Nanobody substitutions against an ArsR-type helix-turn-helix protein

The surface this nanobody covers is a patchwork of helix, strand and loop on an HTH arsR-type domain-containing protein from Alphaproteobacteria. Acidic, basic and nonpolar side chains all lie within it.

Target sequence: MQKLFKALASEPRRRILSYLAAEPLTVGEIADNFEMTLPSISRHLALLKEAGLVREQKRGQYVLYSLAKERLADQLYEFLAPFCPDAQRITDERGRKGGRSKARALN

Starting nanobody (VHH) sequence: EVQLVESGGGLVQAGGSLRLSCAASGFTSSPPYMYWYRQAPGKEREWVAAISRGRRTYYADSVKGRFTISRDNSKNTVYLQMNSLKPEDTAVYYCNVLNYDSDGNLVEYWGQGTQVTVSS

Modelled complex:
Amino acid sequence: MQKLFKALASEPRRRILSYLAAEPLTVGEIADNFEMTLPSISRHLALLKEAGLVREQKRGQYVLYSLAKERLADQLYEFLAPFCPDAQRITDERGRKGGRSKARALN
Amino acid sequence: EVQLVESGGGLVQAGGSLRLSCAASGFTSSPPYMYWYRQAPGKEREWVAAISRGRRTYYADSVKGRFTISRDNSKNTVYLQMNSLKPEDTAVYYCNVLNYDSDGNLVEYWGQGTQVTVSS
Repeated sequence: MQKLFKALASEPRRRILSYLAAEPLTVGEIADNFEMTLPSISRHLALLKEAGLVREQKRGQYVLYSLAKERLADQLYEFLAPFCPDAQRITDERGRKGGRSKARALN
Repeated sequence: EVQLVESGGGLVQAGGSLRLSCAASGFTSSPPYMYWYRQAPGKEREWVAAISRGRRTYYADSVKGRFTISRDNSKNTVYLQMNSLKPEDTAVYYCNVLNYDSDGNLVEYWGQGTQVTVSS
């Protein structure tokens, strides 16, 4: 929980997450949206990965980053549960539901 | 339903050229990355080339200078122009896309493959 909020406290990291919500991207493609150096973007991505918010996988010579959408949602719902009468019901509903896909998921 | 269909494979003599195509259908928008992989008999599948939506290109060292990847985003089609072919390029060539599904899971899609055979 603490790593989550520290990760989200940074405006550049929130922007990185918004880009990854739309599509998986390489460091170079993420960096195209900033006036920051590649090492700086890579440092932000490392912090996001440490918080469990992004995943990386090697694709040939490059690393592709993707948003761990389910982990972000689960951590936010866990935080909300003690503050909202309906948060426990939402958490229970999410815990009872599952989905299937014909395509293979990568993690 | 997502489908990837490769074409353009065949038999060619060493030093020759071949152009592969992969038509992607069933995506709601152009895939961010499209890939070519290949697998020779008895070997692991290996990455050959990648192209981004913005048309940045990436190549394995073994094919740099000989192969050219390109894409047509209006047709969701990726191409692999293979020049100066060598017998070691003989493999089944696969088209590959990595993207989010409708549930937000990151999923990998593969084509059926197209055989490329380079004779000496």

Residues are numbered sequentially along each chain, not by an antibody scheme, and CDR1, CDR2 and CDR3 are the binder's variable loops. Every structure and every effect on binding described here comes from computation rather than experiment. Each step is made from, and compared with, the best design so far, called the reference.

1. What does D101L, in the binder's CDR3, do? Prediction: Computed binding goes down, and the starting design remains the reference. The binder's Asp101 has no consistent contact with the target, yet with leucine there the complex cannot be modelled with confidence. The contacts do not explain the loss, although the aspartate may help the loop hold its shape.

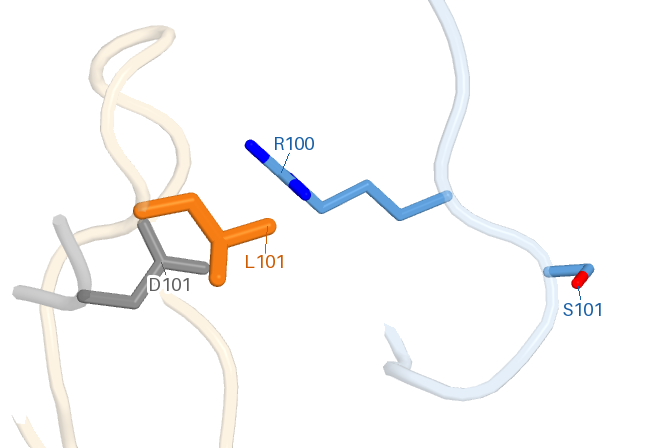
D101L is shown with target Arg100 and Ser101, with the old side chain in gray, the new one in orange and the target's residues in blue. The close-ups each come from a single predicted structure, whose polar contacts are dashed; the discussion ignores those that don't recur across predictions.

2. How does the binder fare with Y33I in CDR1, R53K in CDR2 and L98V in CDR3 together? Prediction: Predicted affinity rises, and all three substitutions enter the reference. The binder's Tyr33 lies against target Thr26, Glu29 and Leu64 and hydrogen-bonds to Glu29, whereas Ile33 rests on target Tyr62. Lys53 keeps the arginine's salt bridge to target Glu23 and adds a backbone hydrogen bond to Glu29. Val98 retains the leucine's contact with target Leu64 but not with Arg59. The binder's Tyr35 and Ala50 also come against target Tyr62, Tyr35 with a hydrogen bond. Smaller side chains may let the surfaces settle together, but no single substitution can take the credit.

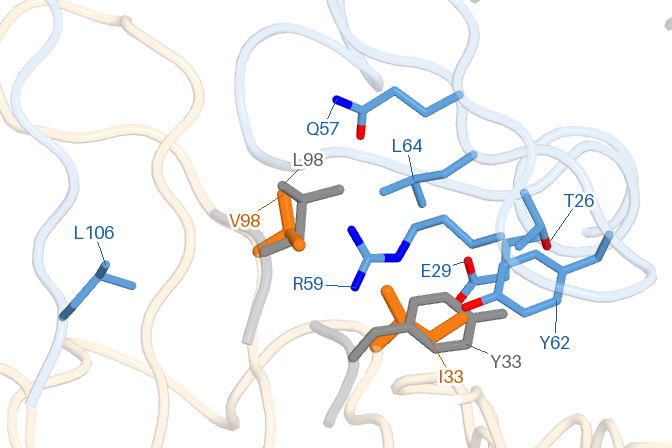
Y33I and L98V are shown among target residues including Thr26, Glu29, Arg59, Tyr62 and Leu64.

3. What follows from Y58R in CDR2? Prediction: The variant scores about level with the reference and is not kept. The binder's Tyr58 hydrogen-bonds to target Thr26 and leans on Tyr62, while arginine finds no lasting partner. The bond from binder Tyr35 to target Tyr62 also goes, as does the contact of binder Trp47 with target Gly60. Why these losses cost so little is unclear.

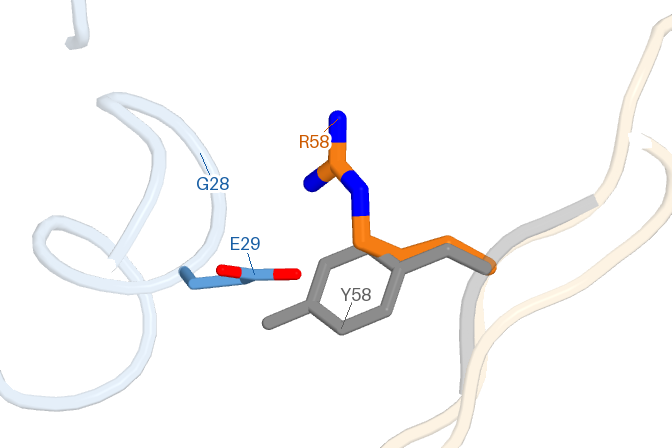
Y58R is shown near target Gly28 and Glu29, with the old binder laid onto the new pose.

4. What is the effect of Y100L in CDR3? Prediction: The predicted effect is strongly negative, and the reference stands. The binder's Tyr100 hydrogen-bonds to the backbone of target Leu20 and Leu67 and nestles among Ala22, Glu23, Pro24, Ser66 and Lys69. The leucine variant has no reliable placement on the target. Leucine is shorter and has neither a flat ring nor a hydroxyl, which suggests that nonpolar bulk alone is insufficient here.

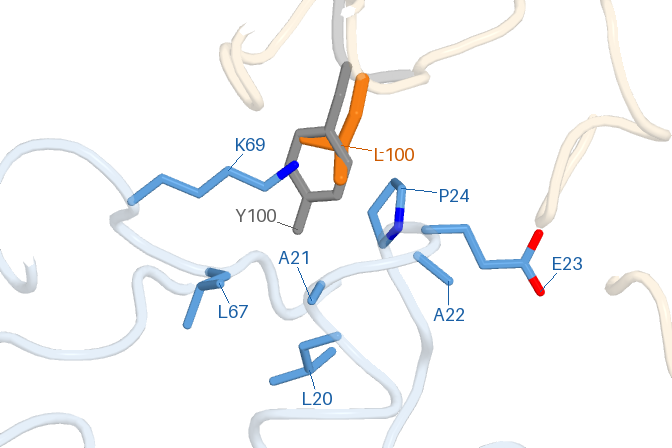
Y100L is shown on the reference pose, among target residues Leu20 to Pro24, Leu67 and Lys69.

5. How does N99T in CDR3 compare with the reference? Prediction: Computed binding is essentially unchanged, so asparagine stays. The binder's Asn99 only grazes target Glu23 and Pro24, and threonine grazes Pro24 alone. Target Tyr62 loses its hydrogen bond from binder Tyr35 and its contact with Ala50, at no evident cost. Either small polar residue seems adequate at this marginal position.

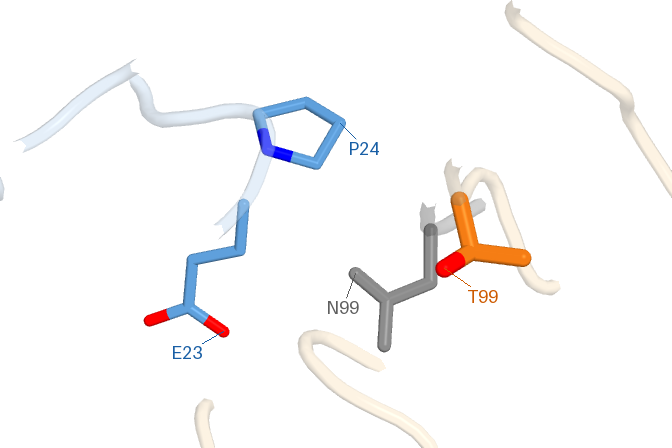
N99T is shown beside target Glu23 and Pro24.

6. What happens with Y100D in CDR3? Prediction: Predicted affinity falls steeply, and tyrosine is retained. Where the binder's Tyr100 lies across target Ala22 to Pro24 and reaches the backbone of Leu20 and Leu67, the aspartate variant yields no trustworthy model of the complex. Aspartate is probably too short to make those bonds, and it would bring a negative charge near target Glu23.

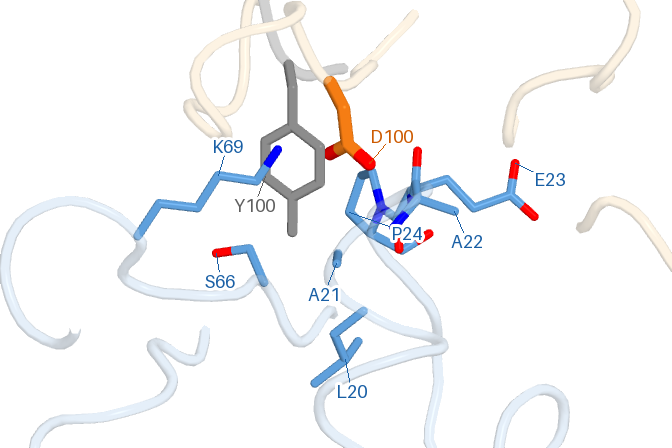
Y100D is shown on the reference pose, among target residues Leu20 to Pro24, Ser66 and Lys69.

7. What does L106H in CDR3 do? Prediction: It scores far below the reference and is set aside. The binder's Leu106 sits against target Pro24 and Ser66, and with histidine the binding geometry becomes uncertain. A proline ring offers a nonpolar face, which a leucine plausibly covers better than a more polar, rigid imidazole.

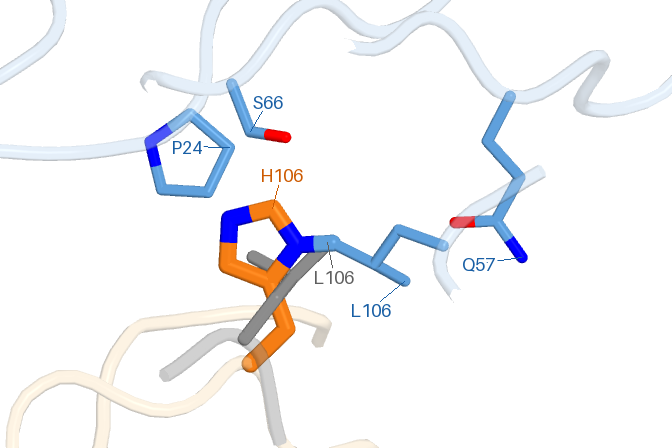
L106H is shown with target residues including Pro24, Gln57 and Ser66.

8. How does the design respond to N96K, at the base of CDR3? Prediction: Computed binding goes down sharply, leaving the reference as it is. The binder's Asn96 hydrogen-bonds to target Arg59, whereas the lysine variant cannot be placed with any assurance. The likely reason is that a short amide able to accept a bond from arginine gives way to a long, positive side chain that repels it.

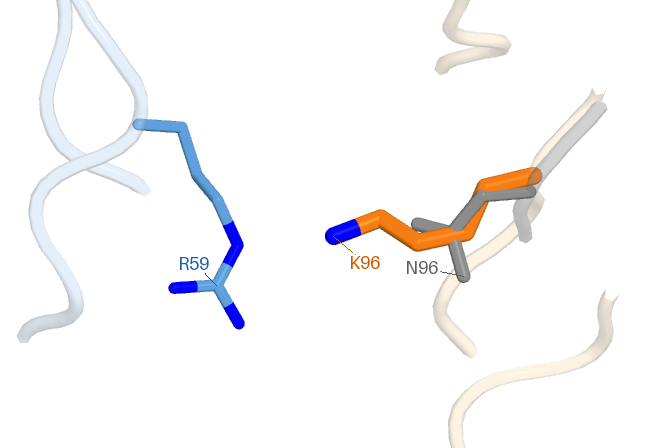
N96K is shown next to target Arg59.

9. What comes of E108D in CDR3? Prediction: The predicted effect is positive, and Asp108 is carried forward. Both glutamate and aspartate form a salt bridge with target Arg59, and the hydrogen bond from the binder's framework Tyr37 to that arginine is lost. The contacts alone therefore do not account for the gain. One possibility is that the shorter acid makes the same bridge with less flexibility to give up.

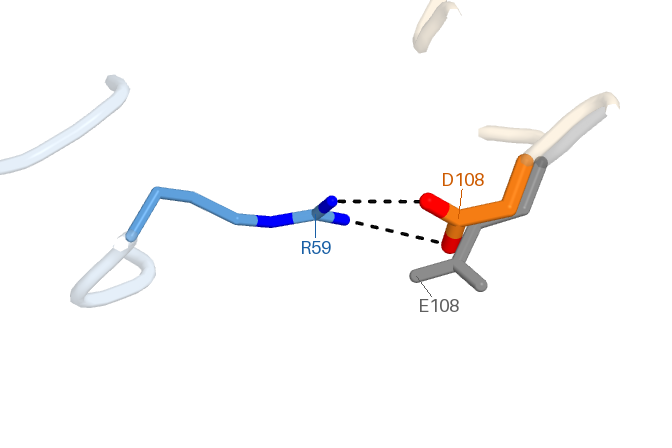
E108D is shown next to target Arg59.

10. What is the joint effect of Y35Q in CDR1, R56S in CDR2 and Y100V in CDR3? Prediction: Predicted affinity falls, and none of the three is kept. The binder's Gln35 preserves the hydrogen bond to target Tyr62 but lacks the ring's contacts with Arg59 and Tyr62. Ser56 gives up the arginine's contact with target Gly28 and salt bridge to Asp32, merely brushing Glu29. Val100 keeps only target Pro24 from the tyrosine's partners. The binder shifts, gaining hydrogen bonds to target Glu29 and Arg55 but bringing its Asp103 near the like-charged target Glu70. Given steps 4 and 6, losing Tyr100 is a likely contributor, though this step cannot separate the substitutions.

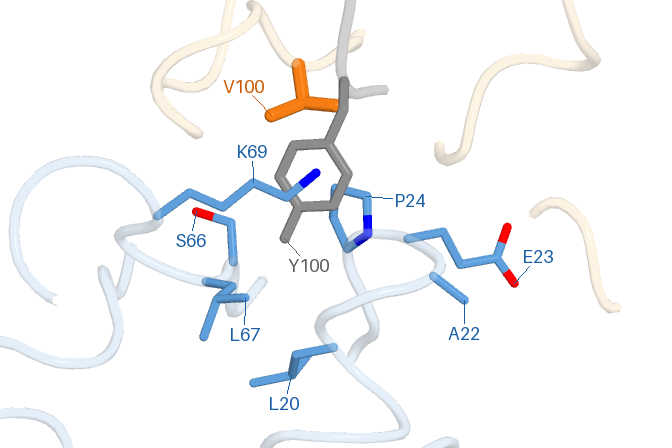
Y100V is shown among target residues including Leu20, Pro24, Ser66 and Leu67.

11. What does Y35E in CDR1 do? Prediction: Computed binding goes up by a large margin, and this variant becomes the reference. The binder's Tyr35 rests against target Arg59 and Tyr62 and hydrogen-bonds to the latter. Glutamate keeps that bond and forms a salt bridge with Arg59. Binder Tyr37 regains its bond to Arg59, and Ser52 and the Gly54 backbone bond to target Glu29, while Tyr100 loses touch with target Lys69. An acid that serves both the arginine and the tyrosine probably drives the gain, helped by these adjustments.

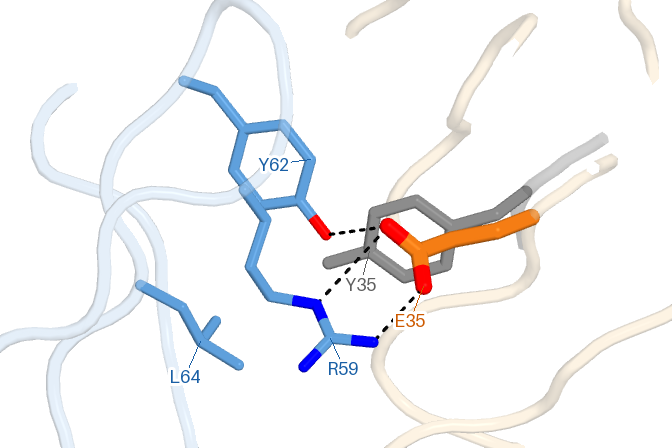
Y35E is shown with target Arg59, Tyr62 and Leu64.

12. How does R56M in CDR2 fare? Prediction: Predicted affinity holds steady, and arginine stays. The binder's Arg56 lies on target Gly28, hydrogen-bonds to its backbone and forms a salt bridge with Asp32. Methionine simply lies along Gly28 and Glu29. The polar bonds appear to be worth little overall, as is common where water competes for charged groups.

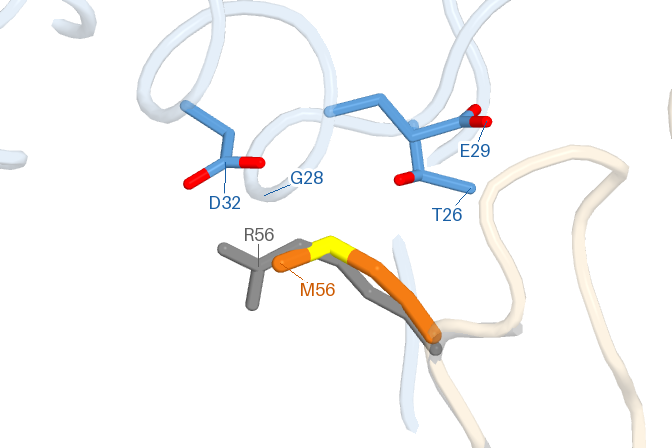
R56M is shown with target Thr26, Gly28, Glu29 and Asp32.

13. What follows from V98W in CDR3? Prediction: The variant scores far below the reference, so valine remains. In the current reference the binder's Val98 touches target Arg59 and Leu64, and tryptophan touches both and Gln57 as well. Those contacts do not explain the drop. The large ring may crowd Arg59 and strain the polar bonds around it, so more contact need not mean a better fit.

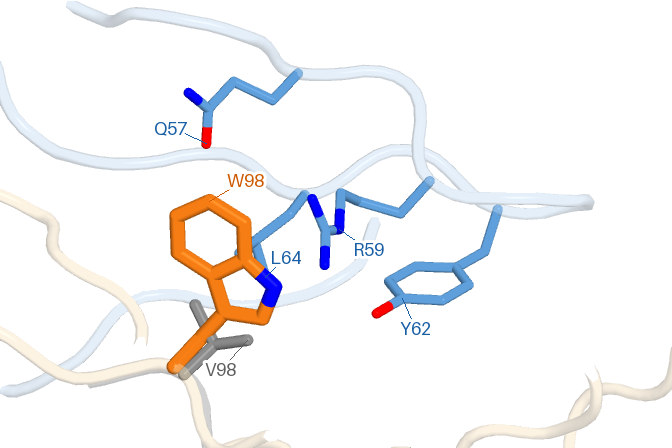
V98W is shown with target Gln57, Arg59, Tyr62 and Leu64.

14. What is the effect of D103A in CDR3? Prediction: The predicted effect is neutral, and the substitution is not adopted. The binder's Asp103 makes only glancing contact with target Lys69, and alanine has no persistent partner. Despite their opposite charges, the aspartate and lysine seem to contribute little as a pair.

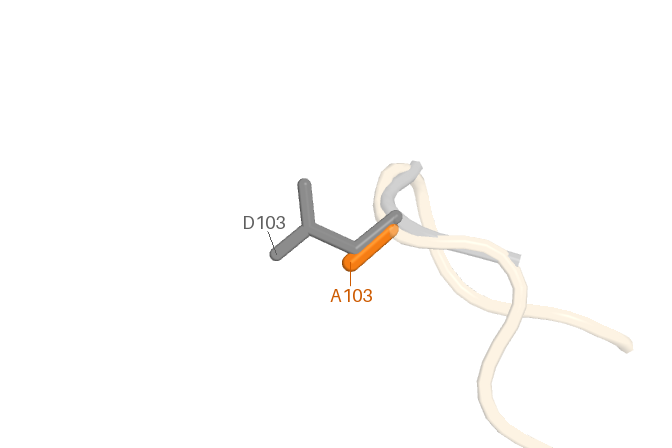
D103A is shown with no target residue near enough to be drawn.

15. What happens with K53N in CDR2? Prediction: Computed binding hardly moves, and lysine stays. The salt bridge from binder Lys53 to target Glu23 gives way to faint contacts between asparagine and target Glu23 and Glu29. As at position 56, a salt bridge from this loop looks dispensable.

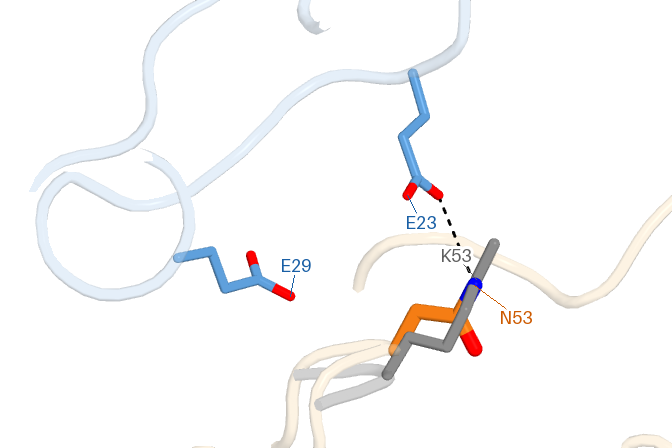
K53N is shown with target Glu23 and Glu29.

16. How does Y100F in CDR3 compare with the reference? Prediction: It scores below the reference and is not kept. Lacking the hydroxyl, the binder's Phe100 makes no bonds to the backbone of target Leu20 and Leu67. It still meets Glu23 and Pro24, but no longer Ala22 or Ser66. The binder shifts, forming contacts elsewhere, such as a hydrogen bond from its Asp61 to target Gln61, while its Tyr37 parts from target Arg59 and its Val98 from target Leu64. The hydroxyl thus appears to help seat both the ring and the binder as a whole.

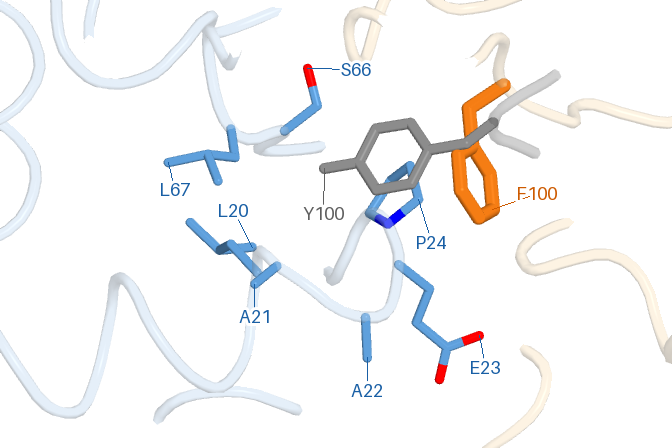
Y100F is shown among target residues Leu20 to Pro24, Ser66 and Leu67.

17. What comes of R56Y in CDR2? Prediction: Predicted affinity is about the same, and the reference keeps arginine. Like Arg56, the binder's Tyr56 covers target Gly28 and bonds to its backbone. It also lies against Glu29 and Asp32, with a hydrogen bond to Asp32 replacing the salt bridge. Binder Ile33 gains contact with target Tyr62, while Tyr58 loses its bond to target Thr26. Together with step 12, this suggests that sizeable side chains of quite different chemistry serve equally here.

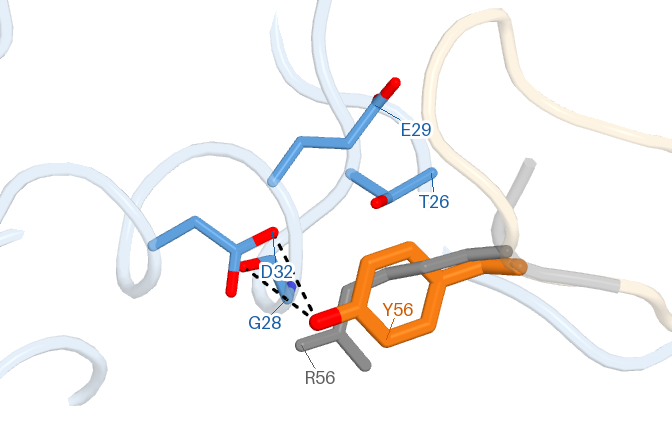
R56Y is shown with target Thr26, Gly28, Glu29 and Asp32.

18. What does G54A in CDR2 do? Prediction: It scores on a par with the reference, and glycine stays. The binder's Gly54 hydrogen-bonds through its backbone to target Glu29, whereas alanine rests against that residue. One modest interaction seems to be traded for another.

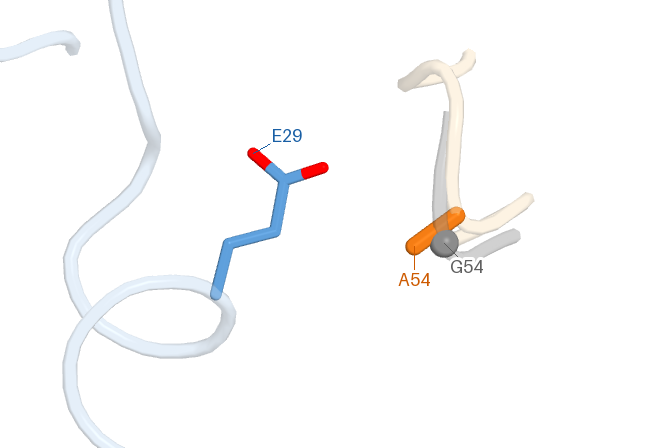
G54A is shown beside target Glu29.

The best design overall is the reference established in step 11. It carries Y33I, Y35E, R53K, L98V and E108D, its computed binding is far above that of the starting design, and its interface is modelled with confidence.

Final sequence: EVQLVESGGGLVQAGGSLRLSCAASGFTSSPPIMEWYRQAPGKEREWVAAISKGRRTYYADSVKGRFTISRDNSKNTVYLQMNSLKPEDTAVYYCNVVNYDSDGNLVDYWGQGTQVTVSS

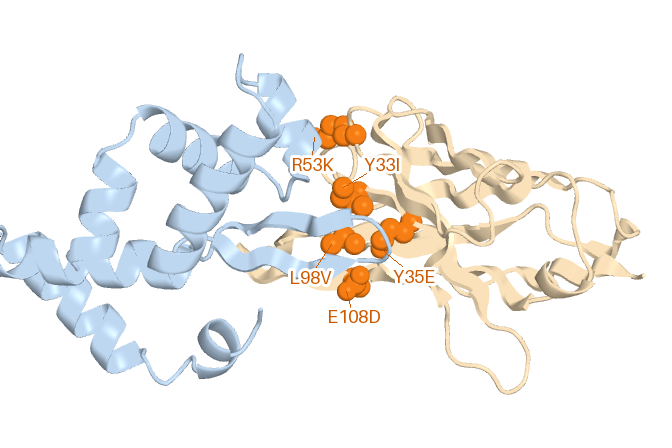
The whole final complex is shown with the target in pale blue, the binder in pale orange and the side chains that differ from the start as orange spheres.

Against this target, the predictions favor acids and neutral hydrogen-bonding groups around target Arg59. The binder supplies glutamate at 35, which also bonds to target Tyr62, aspartate in preference to glutamate at 108, and asparagine at 96. The predictions also favor tyrosine at binder position 100, with its ring against target Ala22 to Pro24 and its hydrogen bonds reaching the backbone of Leu20 and Leu67. Even phenylalanine falls short there.

Modest nonpolar side chains suit target Pro24 and Leu64: leucine at binder position 106, and valine at 98 with isoleucine at 33, although those two arrive only as part of a combined change. CDR2 is more permissive, with the single substitutions tried at 53, 54, 56 and 58 leaving predicted affinity about level, as do those at 99 and 103 in CDR3. The predictions disfavor replacing the binder's Tyr100, placing a positive lysine at 96, or putting a bulky tryptophan at 98, histidine at 106 or, for reasons the contacts do not reveal, leucine at 101.